# Fitting a nanobody to an acidic patch on a MarR regulator

How does a protein grip a surface crowded with carboxylates? Aspartate and glutamate are comfortable in water, and a binder that covers them has to make up for the water it displaces. That is the problem posed by this largely helical site on a MarR family transcriptional regulator from Haloarculaceae, where acidic side chains are interspersed with hydrophobic ones and a few arginines.

The target sequence: MTGSDDAILEFLSDSGAGHNYQGIANNFEDRGIDISYKTITRRIPKLREAGLVRVLPGEGRYYAITARGEAYLEGEADLRDLDEPE

The starting nanobody: QVQLVESGGGLVQAGGSLRLSCAASGFTYSLKLMAWFRRAPGKEREFVAAIRGSFGRTYYADSVKGRFTISRDHAKNTVSLQMNSLRPEDTAVYYCAAKERFIGPFYDPDSYKYWGQGTRVTVSA

Predicted starting complex, target first:
Amino acid sequence: MTGSDDAILEFLSDSGAGHNYQGIANNFEDRGIDISYKTITRRIPKLREAGLVRVLPGEGRYYAITARGEAYLEGEADLRDLDEPE
Amino acid sequence: QVQLVESGGGLVQAGGSLRLSCAASGFTYSLKLMAWFRRAPGKEREFVAAIRGSFGRTYYADSVKGRFTISRDHAKNTVSLQMNSLRPEDTAVYYCAAKERFIGPFYDPDSYKYWGQGTRVTVSA
Repeated sequence: MTGSDDAILEFLSDSGAGHNYQGIANNFEDRGIDISYKTITRRIPKLREAGLVRVLPGEGRYYAITARGEAYLEGEADLRDLDEPE
Repeated sequence: QVQLVESGGGLVQAGGSLRLSCAASGFTYSLKLMAWFRRAPGKEREFVAAIRGSFGRTYYADSVKGRFTISRDHAKNTVSLQMNSLRPEDTAVYYCAAKERFIGPFYDPDSYKYWGQGTRVTVSA
């Protein structure tokens, strides 16, 4: 887990919706959060692999937080074994 | 030197309002959660309110829902607690707390690493 992972999960949790990569990047830019499109495209696959993010059914690639991702944000899951240098 | 400093406590009559403020200084990284706890005489610390992350999700104890509002100013690294419709039961020392990781429940004081010295609130009948 990185600081960028936390911000991505928080955004997906607070929005309550699925977003594509550009949607996440645009919302971060609008809020002055210094996390690039490149970082988002690098981290989302790892968050999916860890079961924290899922792809919504249907066309396009829209990412939403999972119940495990919500548990992490609530402090109910210890994911320090996934910690990475930023 | 990292520190949290509370302000805004005082004496107020029941039904009145107060606004507490907590300034965070010396932190070189984002705090993941900032919270208010309180301790009445002879009691343990109890959770009041918390605000999460960059997007401001809030949590409240049932006893304060609808009366208290937590807010955060990321530019100034401050958190505030607007307390309305105060009751004598709200009399306590109010503490600002913060943590740098999403580890442990938001309502558990032992999950918070950083603490202020507290500000006293007295609500008279």

Every structure and every gain or loss of binding here is a computational prediction, unconfirmed by experiment. Residues are numbered sequentially along each chain, without an antibody numbering scheme. Each mutant is built on and compared with the current lead, initially the starting nanobody, and all replacements are in the binder.

## 1. What do glutamine at 52 and alanine at 103 do?

The pair p.Arg52Gln and p.Ile103Ala is predicted to bind far worse. In the lead, Arg52 of the CDR2 loop forms salt bridges with target Asp14 and Glu74, hydrogen-bonds to Ser13 and rests against Leu73. In CDR3, Ile103 leans on target Arg80. The mutant cannot be placed reliably on the target, and either replacement could be responsible.

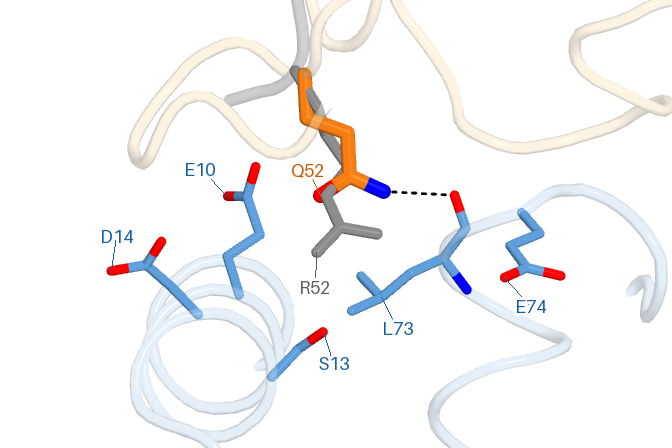
The replacement p.Arg52Gln, with the old side chain gray, the new one orange, and target Glu10, Ser13, Asp14, Leu73 and Glu74 blue. Each close-up shows one of several predicted models, with close polar atoms joined by dashes; some don't hold up in repeat predictions, and the text doesn't count them.

## 2. How do valine at 57 and leucine at 102 fare?

The calculation strongly disfavors p.Arg57Val with p.Phe102Leu. Arg57 in CDR2 only grazes target Ser13 and Asp14, whereas Phe102 in CDR3 nestles against target Asp6, Glu10, Tyr72 and Leu73. No dependable complex emerges. Losing the ring seems the likelier cause, although this pair cannot establish that.

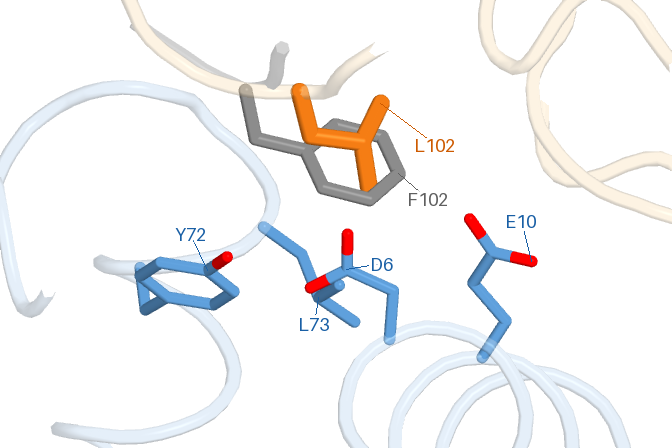
A view of p.Phe102Leu with target Asp6, Glu10, Tyr72 and Leu73.

## 3. What happens with glutamine at 55?

On its own, p.Phe55Gln is predicted to weaken binding greatly. Phe55 in CDR2 lies against target Phe11, Phe28 and Ile33, as well as Glu10, Asp14 and Arg31, whose carbon stems also offer packing surface. The mutant has no convincing bound arrangement, probably because a flexible, polar amide is a poor substitute for a broad hydrophobic ring.

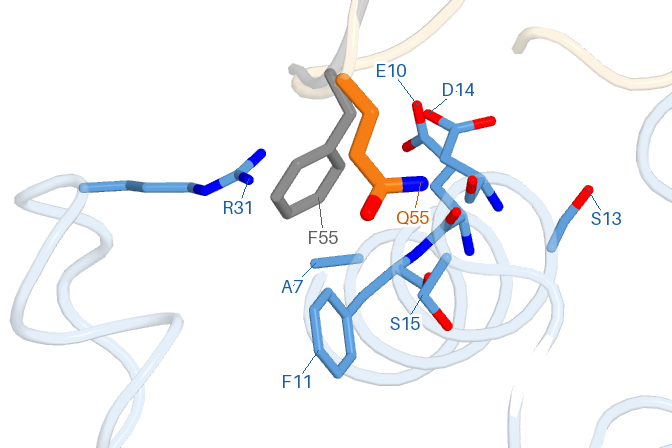
The p.Phe55Gln mutant overlaid on the lead's pose, near target Glu10, Phe11, Asp14 and Arg31.

## 4. Does aspartate suit position 106?

Predicted binding is sharply reduced by p.Phe106Asp. Phe106 in CDR3 makes only glancing contact with target Glu74, so little direct packing is at stake. The mutant's placement is uncertain, but a carboxylate here would plausibly repel that glutamate. The ring may also help support its own loop.

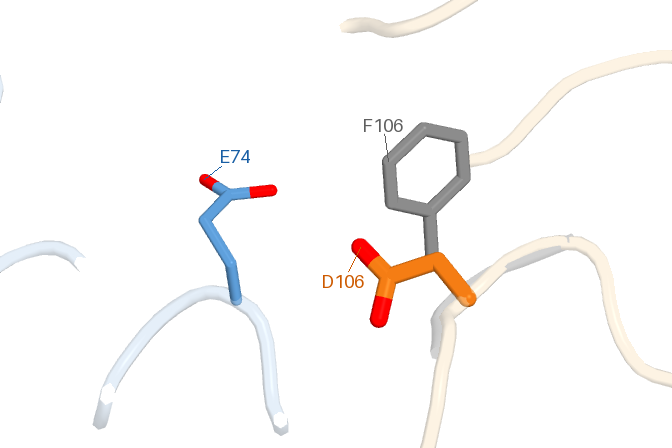
The p.Phe106Asp mutant superimposed on the lead's pose, beside target Glu74.

## 5. What about histidine at 52?

The single replacement p.Arg52His is heavily disfavored by the calculation, and no trustworthy complex results. Histidine is shorter than arginine and mostly neutral, so it may fail to reach target Ser13, Asp14, Leu73 and Glu74. The position clearly matters, though this mutant does not separate reach from charge.

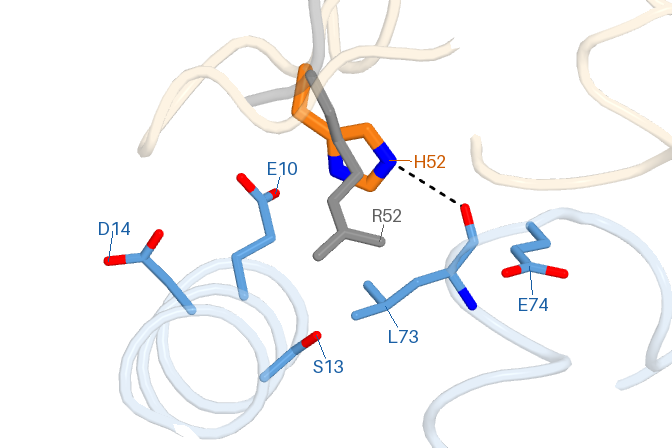
The site of p.Arg52His, with target Glu10, Ser13, Asp14, Leu73 and Glu74.

## 6. How does tryptophan at 53 combine with leucine at 102?

A mutant carrying p.Gly53Trp and p.Phe102Leu is predicted to bind much worse. Gly53 in CDR2 just brushes target Glu10, while the well-packed Phe102 ring is again removed. There is no reliable structure to inspect, but suspicion falls on the leucine shared with mutant 2. The tryptophan's own effect cannot be read here.

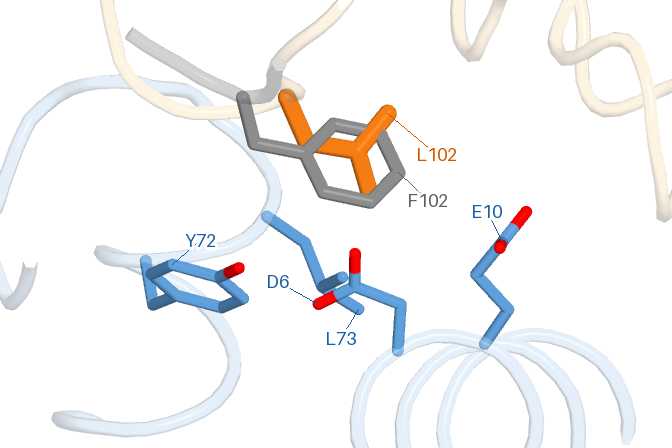
The replacement p.Phe102Leu, overlaid on the lead's pose among target Asp6, Glu10, Tyr72 and Leu73.

## 7. What follows from tyrosine at 55 and lysine at 102?

Together, p.Phe55Tyr and p.Phe102Lys are predicted to weaken binding severely. One adds a hydroxyl to the ring beside target Phe11 and Ile33, and the other swaps the ring beside target Tyr72 and Leu73 for a charged chain. The binding geometry is left unresolved, as is each replacement's share. Positive charge evidently brings no automatic gain on an acidic surface.

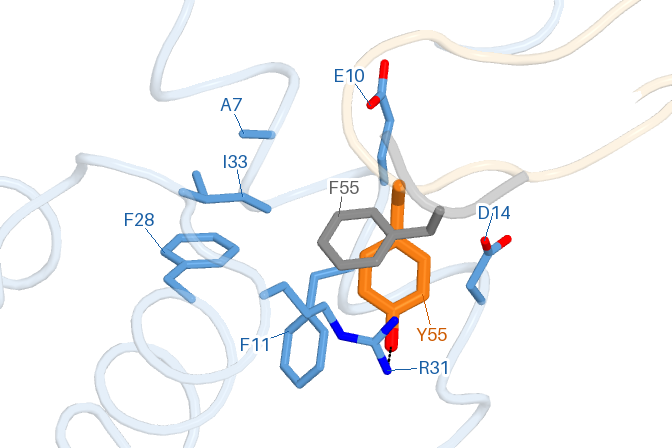
A close-up of p.Phe55Tyr, including target Phe11, Phe28, Arg31 and Ile33.

## 8. What do leucine at 54 and tyrosine at 106 do?

Predicted binding is improved by p.Ser54Leu with p.Phe106Tyr, and this mutant becomes the current lead. In CDR2, Leu54 keeps the backbone hydrogen bond that serine makes to target Glu10 and adds packing against Ala7 and Ile33. Binder Tyr106, like phenylalanine, only skims target Glu74. The new hydrophobic contact is the more apparent explanation, though neither replacement is tested alone.

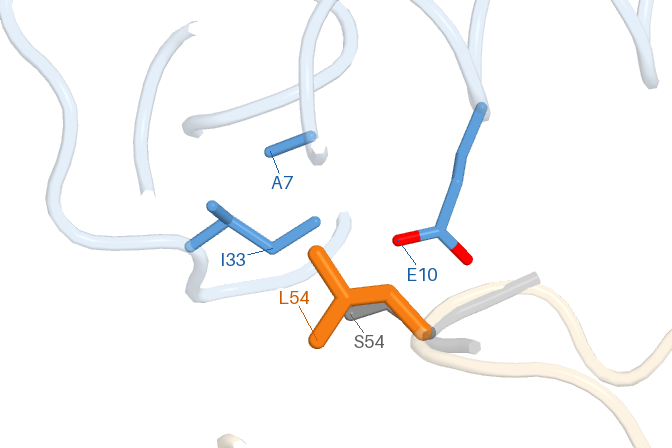
The replacement p.Ser54Leu beside target Ala7, Glu10 and Ile33.

## 9. How do arginine at 54 and histidine at 101 fare?

The combination of p.Leu54Arg and p.Arg101His is strongly disfavored by the calculation. Arg54 retains the backbone bond to target Glu10 and the contact with Ile33, but loses Ala7. In CDR3, Arg101 lies against target Arg80 and forms a salt bridge with Asp83, whereas histidine finds no lasting partner. Both losses may contribute.

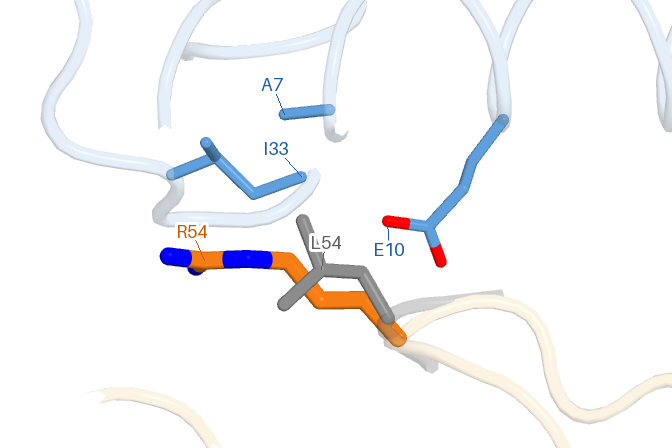
A view of p.Leu54Arg with target Ala7, Glu10 and Ile33.

## 10. What happens with glycine at 101 and threonine at 106?

With p.Arg101Gly and p.Tyr106Thr, the nanobody is predicted to bind worse. Glycine gives up the contacts with target Arg80 and Asp83, while Thr106 stays at the fringe of target Glu74. A hydrogen bond between the backbones of binder Gly104 and target Gly75 also disappears, suggesting that the pair disturbs how CDR3 sits.

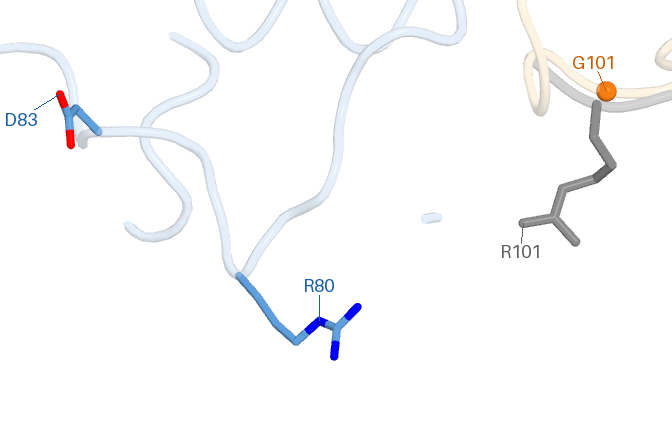
The site of p.Arg101Gly, with target Arg80 and Asp83.

## 11. What about glutamate at 32 and valine at 52?

Predicted binding is greatly reduced by p.Lys32Glu plus p.Arg52Val. Lys32 in CDR1 packs and forms a salt bridge with target Asp6, so glutamate would be expected to turn attraction into repulsion. Valine is probably too short to reach the partners of binder Arg52. With no credible bound structure, the two explanations remain entangled.

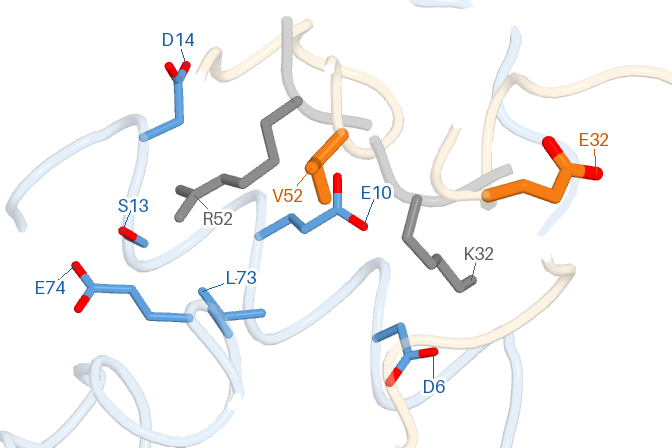
The replacements p.Arg52Val and p.Lys32Glu, with target residues including Asp6, Asp14 and Glu74.

## 12. How does alanine at 53 combine with tryptophan at 106?

The calculation favors p.Gly53Ala with p.Tyr106Trp, and both pass into the current lead. Trp106 packs against target Glu74 and hydrogen-bonds to it, where tyrosine hardly makes contact. An indole suits this role, offering a broad face and an NH donor. Ala53 has no persistent target contact, but may influence its loop, so the credit cannot be divided.

Nearby, binder Leu54 trades its backbone bond to target Glu10 for packing, and binder Arg57 loses hydrogen bonding to target Ser13.

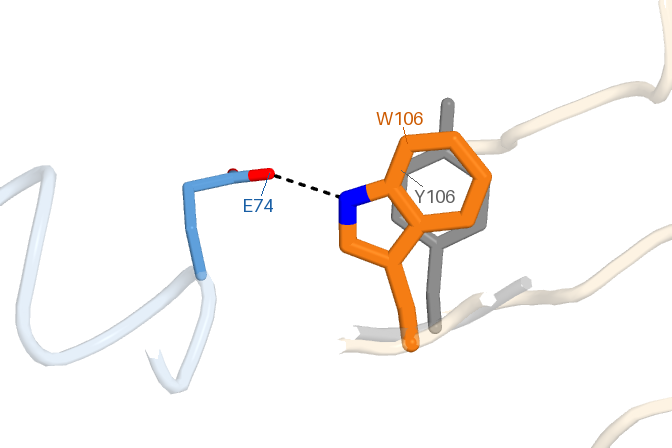
A close-up of p.Tyr106Trp and target Glu74.

## 13. What does leucine at 102 do alone?

By itself, p.Phe102Leu is predicted to bind far worse. Leucine still touches target Asp6 and Glu10, and adds a backbone hydrogen bond to Asp6, but no longer reaches Tyr72 or Leu73.

The effects spread. Binder Lys32 leaves its salt bridge with target Asp6 and touches Gly3, and binder Phe55 loses target Ile33. A new salt bridge from binder Arg52 to target Glu10 does not compensate. The Phe102 ring appears to help seat the whole interface.

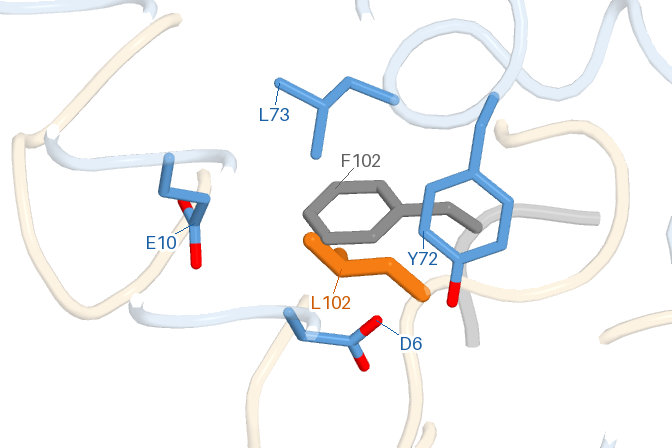
The replacement p.Phe102Leu among target Asp6, Glu10, Tyr72 and Leu73.

## 14. What follows from histidine at 54 and lysine at 55?

Introducing p.Leu54His and p.Phe55Lys is predicted to weaken binding drastically. In the lead, Leu54 and Phe55 together cover a target patch that includes Ala7, Phe11, Phe28 and Ile33. The mutant yields no well-defined complex. Polar side chains presumably match this greasy surface poorly, despite the acids around it.

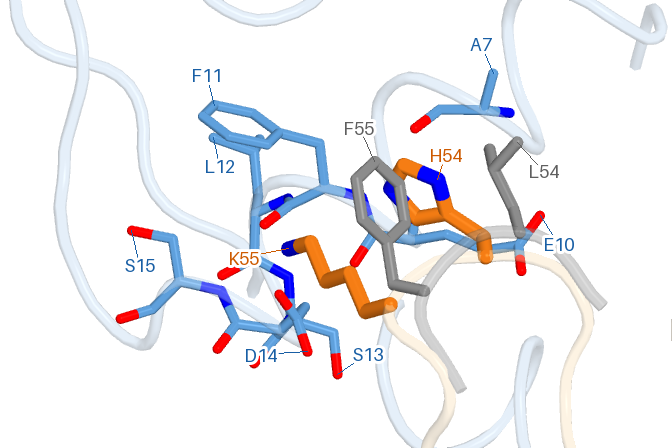
The replacements p.Leu54His and p.Phe55Lys overlaid on the lead's pose, near target Ala7, Glu10, Phe11 and Asp14.

## 15. How do lysine at 54 and phenylalanine at 106 fare?

Pairing p.Leu54Lys with p.Trp106Phe leaves predicted binding much reduced. Lys54 still meets target Ala7 and Ile33, but loses the packing on Glu10 and forms no salt bridge. Phe106 stays against target Glu74 but lacks a side-chain donor for the hydrogen bond. Either loss could matter, and a regained bond from binder Arg57 to target Ser13 does not offset them.

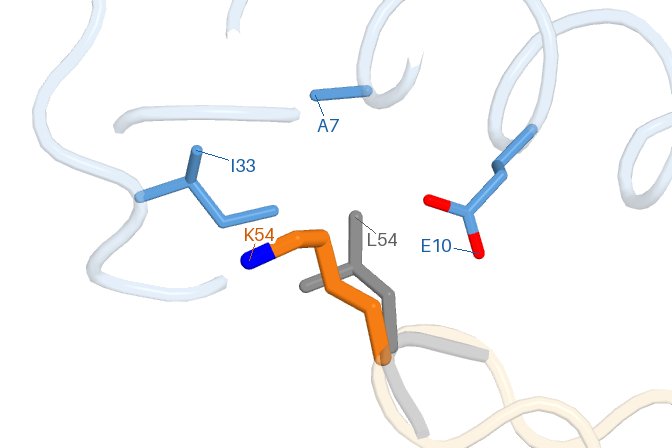
The site of p.Leu54Lys, with target Ala7, Glu10 and Ile33.

## 16. Does tyrosine suit position 52?

Predicted binding is essentially unchanged by p.Arg52Tyr, so the lead keeps arginine. In this lead, Arg52 rests on target Leu73 and has its salt bridge only with Glu74. Tyrosine instead hydrogen-bonds to the backbone of Leu73, while binder Arg57 gains a bond to target Ser13. A long hydrogen-bond donor may therefore suffice without a charge, although the shorter residues were tried in a different background.

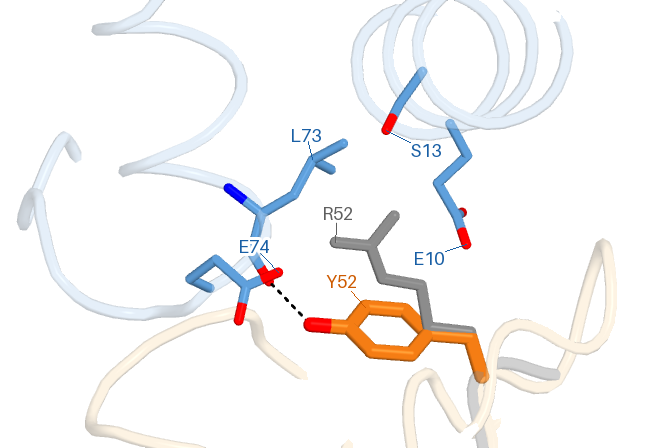
A view of p.Arg52Tyr with target Glu10, Ser13, Leu73 and Glu74.

## 17. What does tryptophan at 53 do alone?

The replacement p.Ala53Trp is predicted to strengthen binding and joins the current lead. Neither alanine nor tryptophan holds a stable contact with the target, so the contacts do not explain the gain. The same tryptophan appears in mutant 6, where p.Phe102Leu may well have masked any benefit.

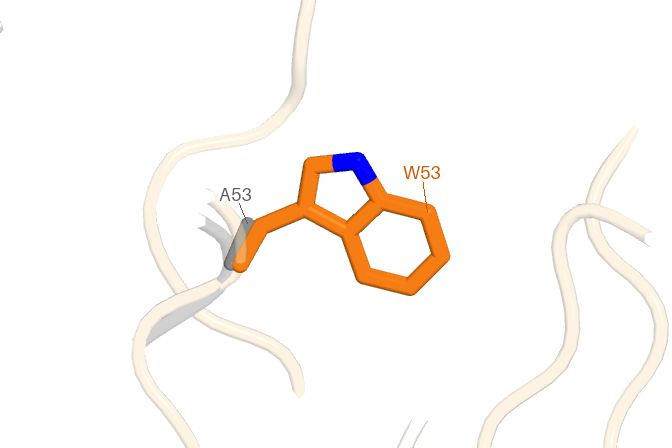
A close-up of p.Ala53Trp, with no target residue near enough to draw.

## What this target wants from a binder

The best design overall is mutant 17, which carries p.Gly53Trp, p.Ser54Leu and p.Phe106Trp relative to the start. It is predicted to bind far better than the starting nanobody, and its interface is modelled with confidence.

Its sequence: QVQLVESGGGLVQAGGSLRLSCAASGFTYSLKLMAWFRRAPGKEREFVAAIRWLFGRTYYADSVKGRFTISRDHAKNTVSLQMNSLRPEDTAVYYCAAKERFIGPWYDPDSYKYWGQGTRVTVSA

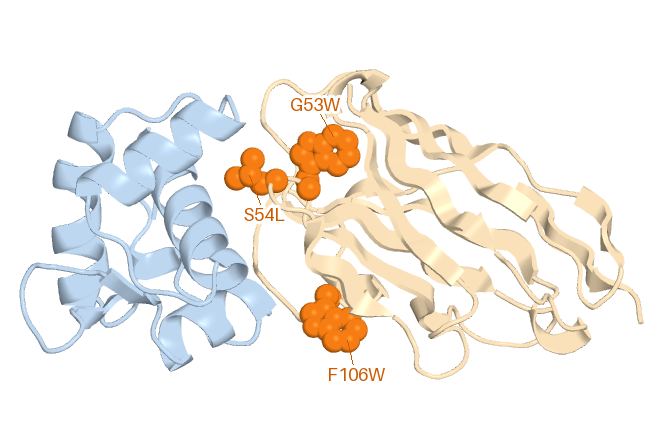
The final complex, with the target pale blue, the binder pale orange and side chains that differ from the start as orange spheres.

The predictions favor a hydrophobic core, even on this acidic site. Binder Phe55 covers the target around Phe11 and Ile33, and binder Phe102 reaches target Tyr72 and Leu73. Single replacements support keeping both rings. Leucine at 54, over target Ala7 and Ile33, and tryptophan at 106, donating a hydrogen bond to target Glu74, are also favored, though on evidence from paired replacements. Tryptophan at 53 helps for reasons that remain unclear.

Around that core, the favored design gives polar groups specific partners. Binder Lys32, Arg52 and Arg101 form salt bridges with target Asp6, Glu74 and Asp83, respectively, and tyrosine is a comparable option at 52. Binder Arg57 and Tyr59 hydrogen-bond to target Ser13 and Glu74, respectively. In CDR3, Ile103 rests on target Arg80, and the Gly104 backbone pairs with that of target Gly75.

The calculations argue against giving up the rings at 55 and 102, shortening the side chain at 52 or placing an acid at 106. Paired replacements also caution against an acid at 32, losing arginine at 101, and putting positive charge at 54, 55 or 102, where the predictions favor hydrophobic packing.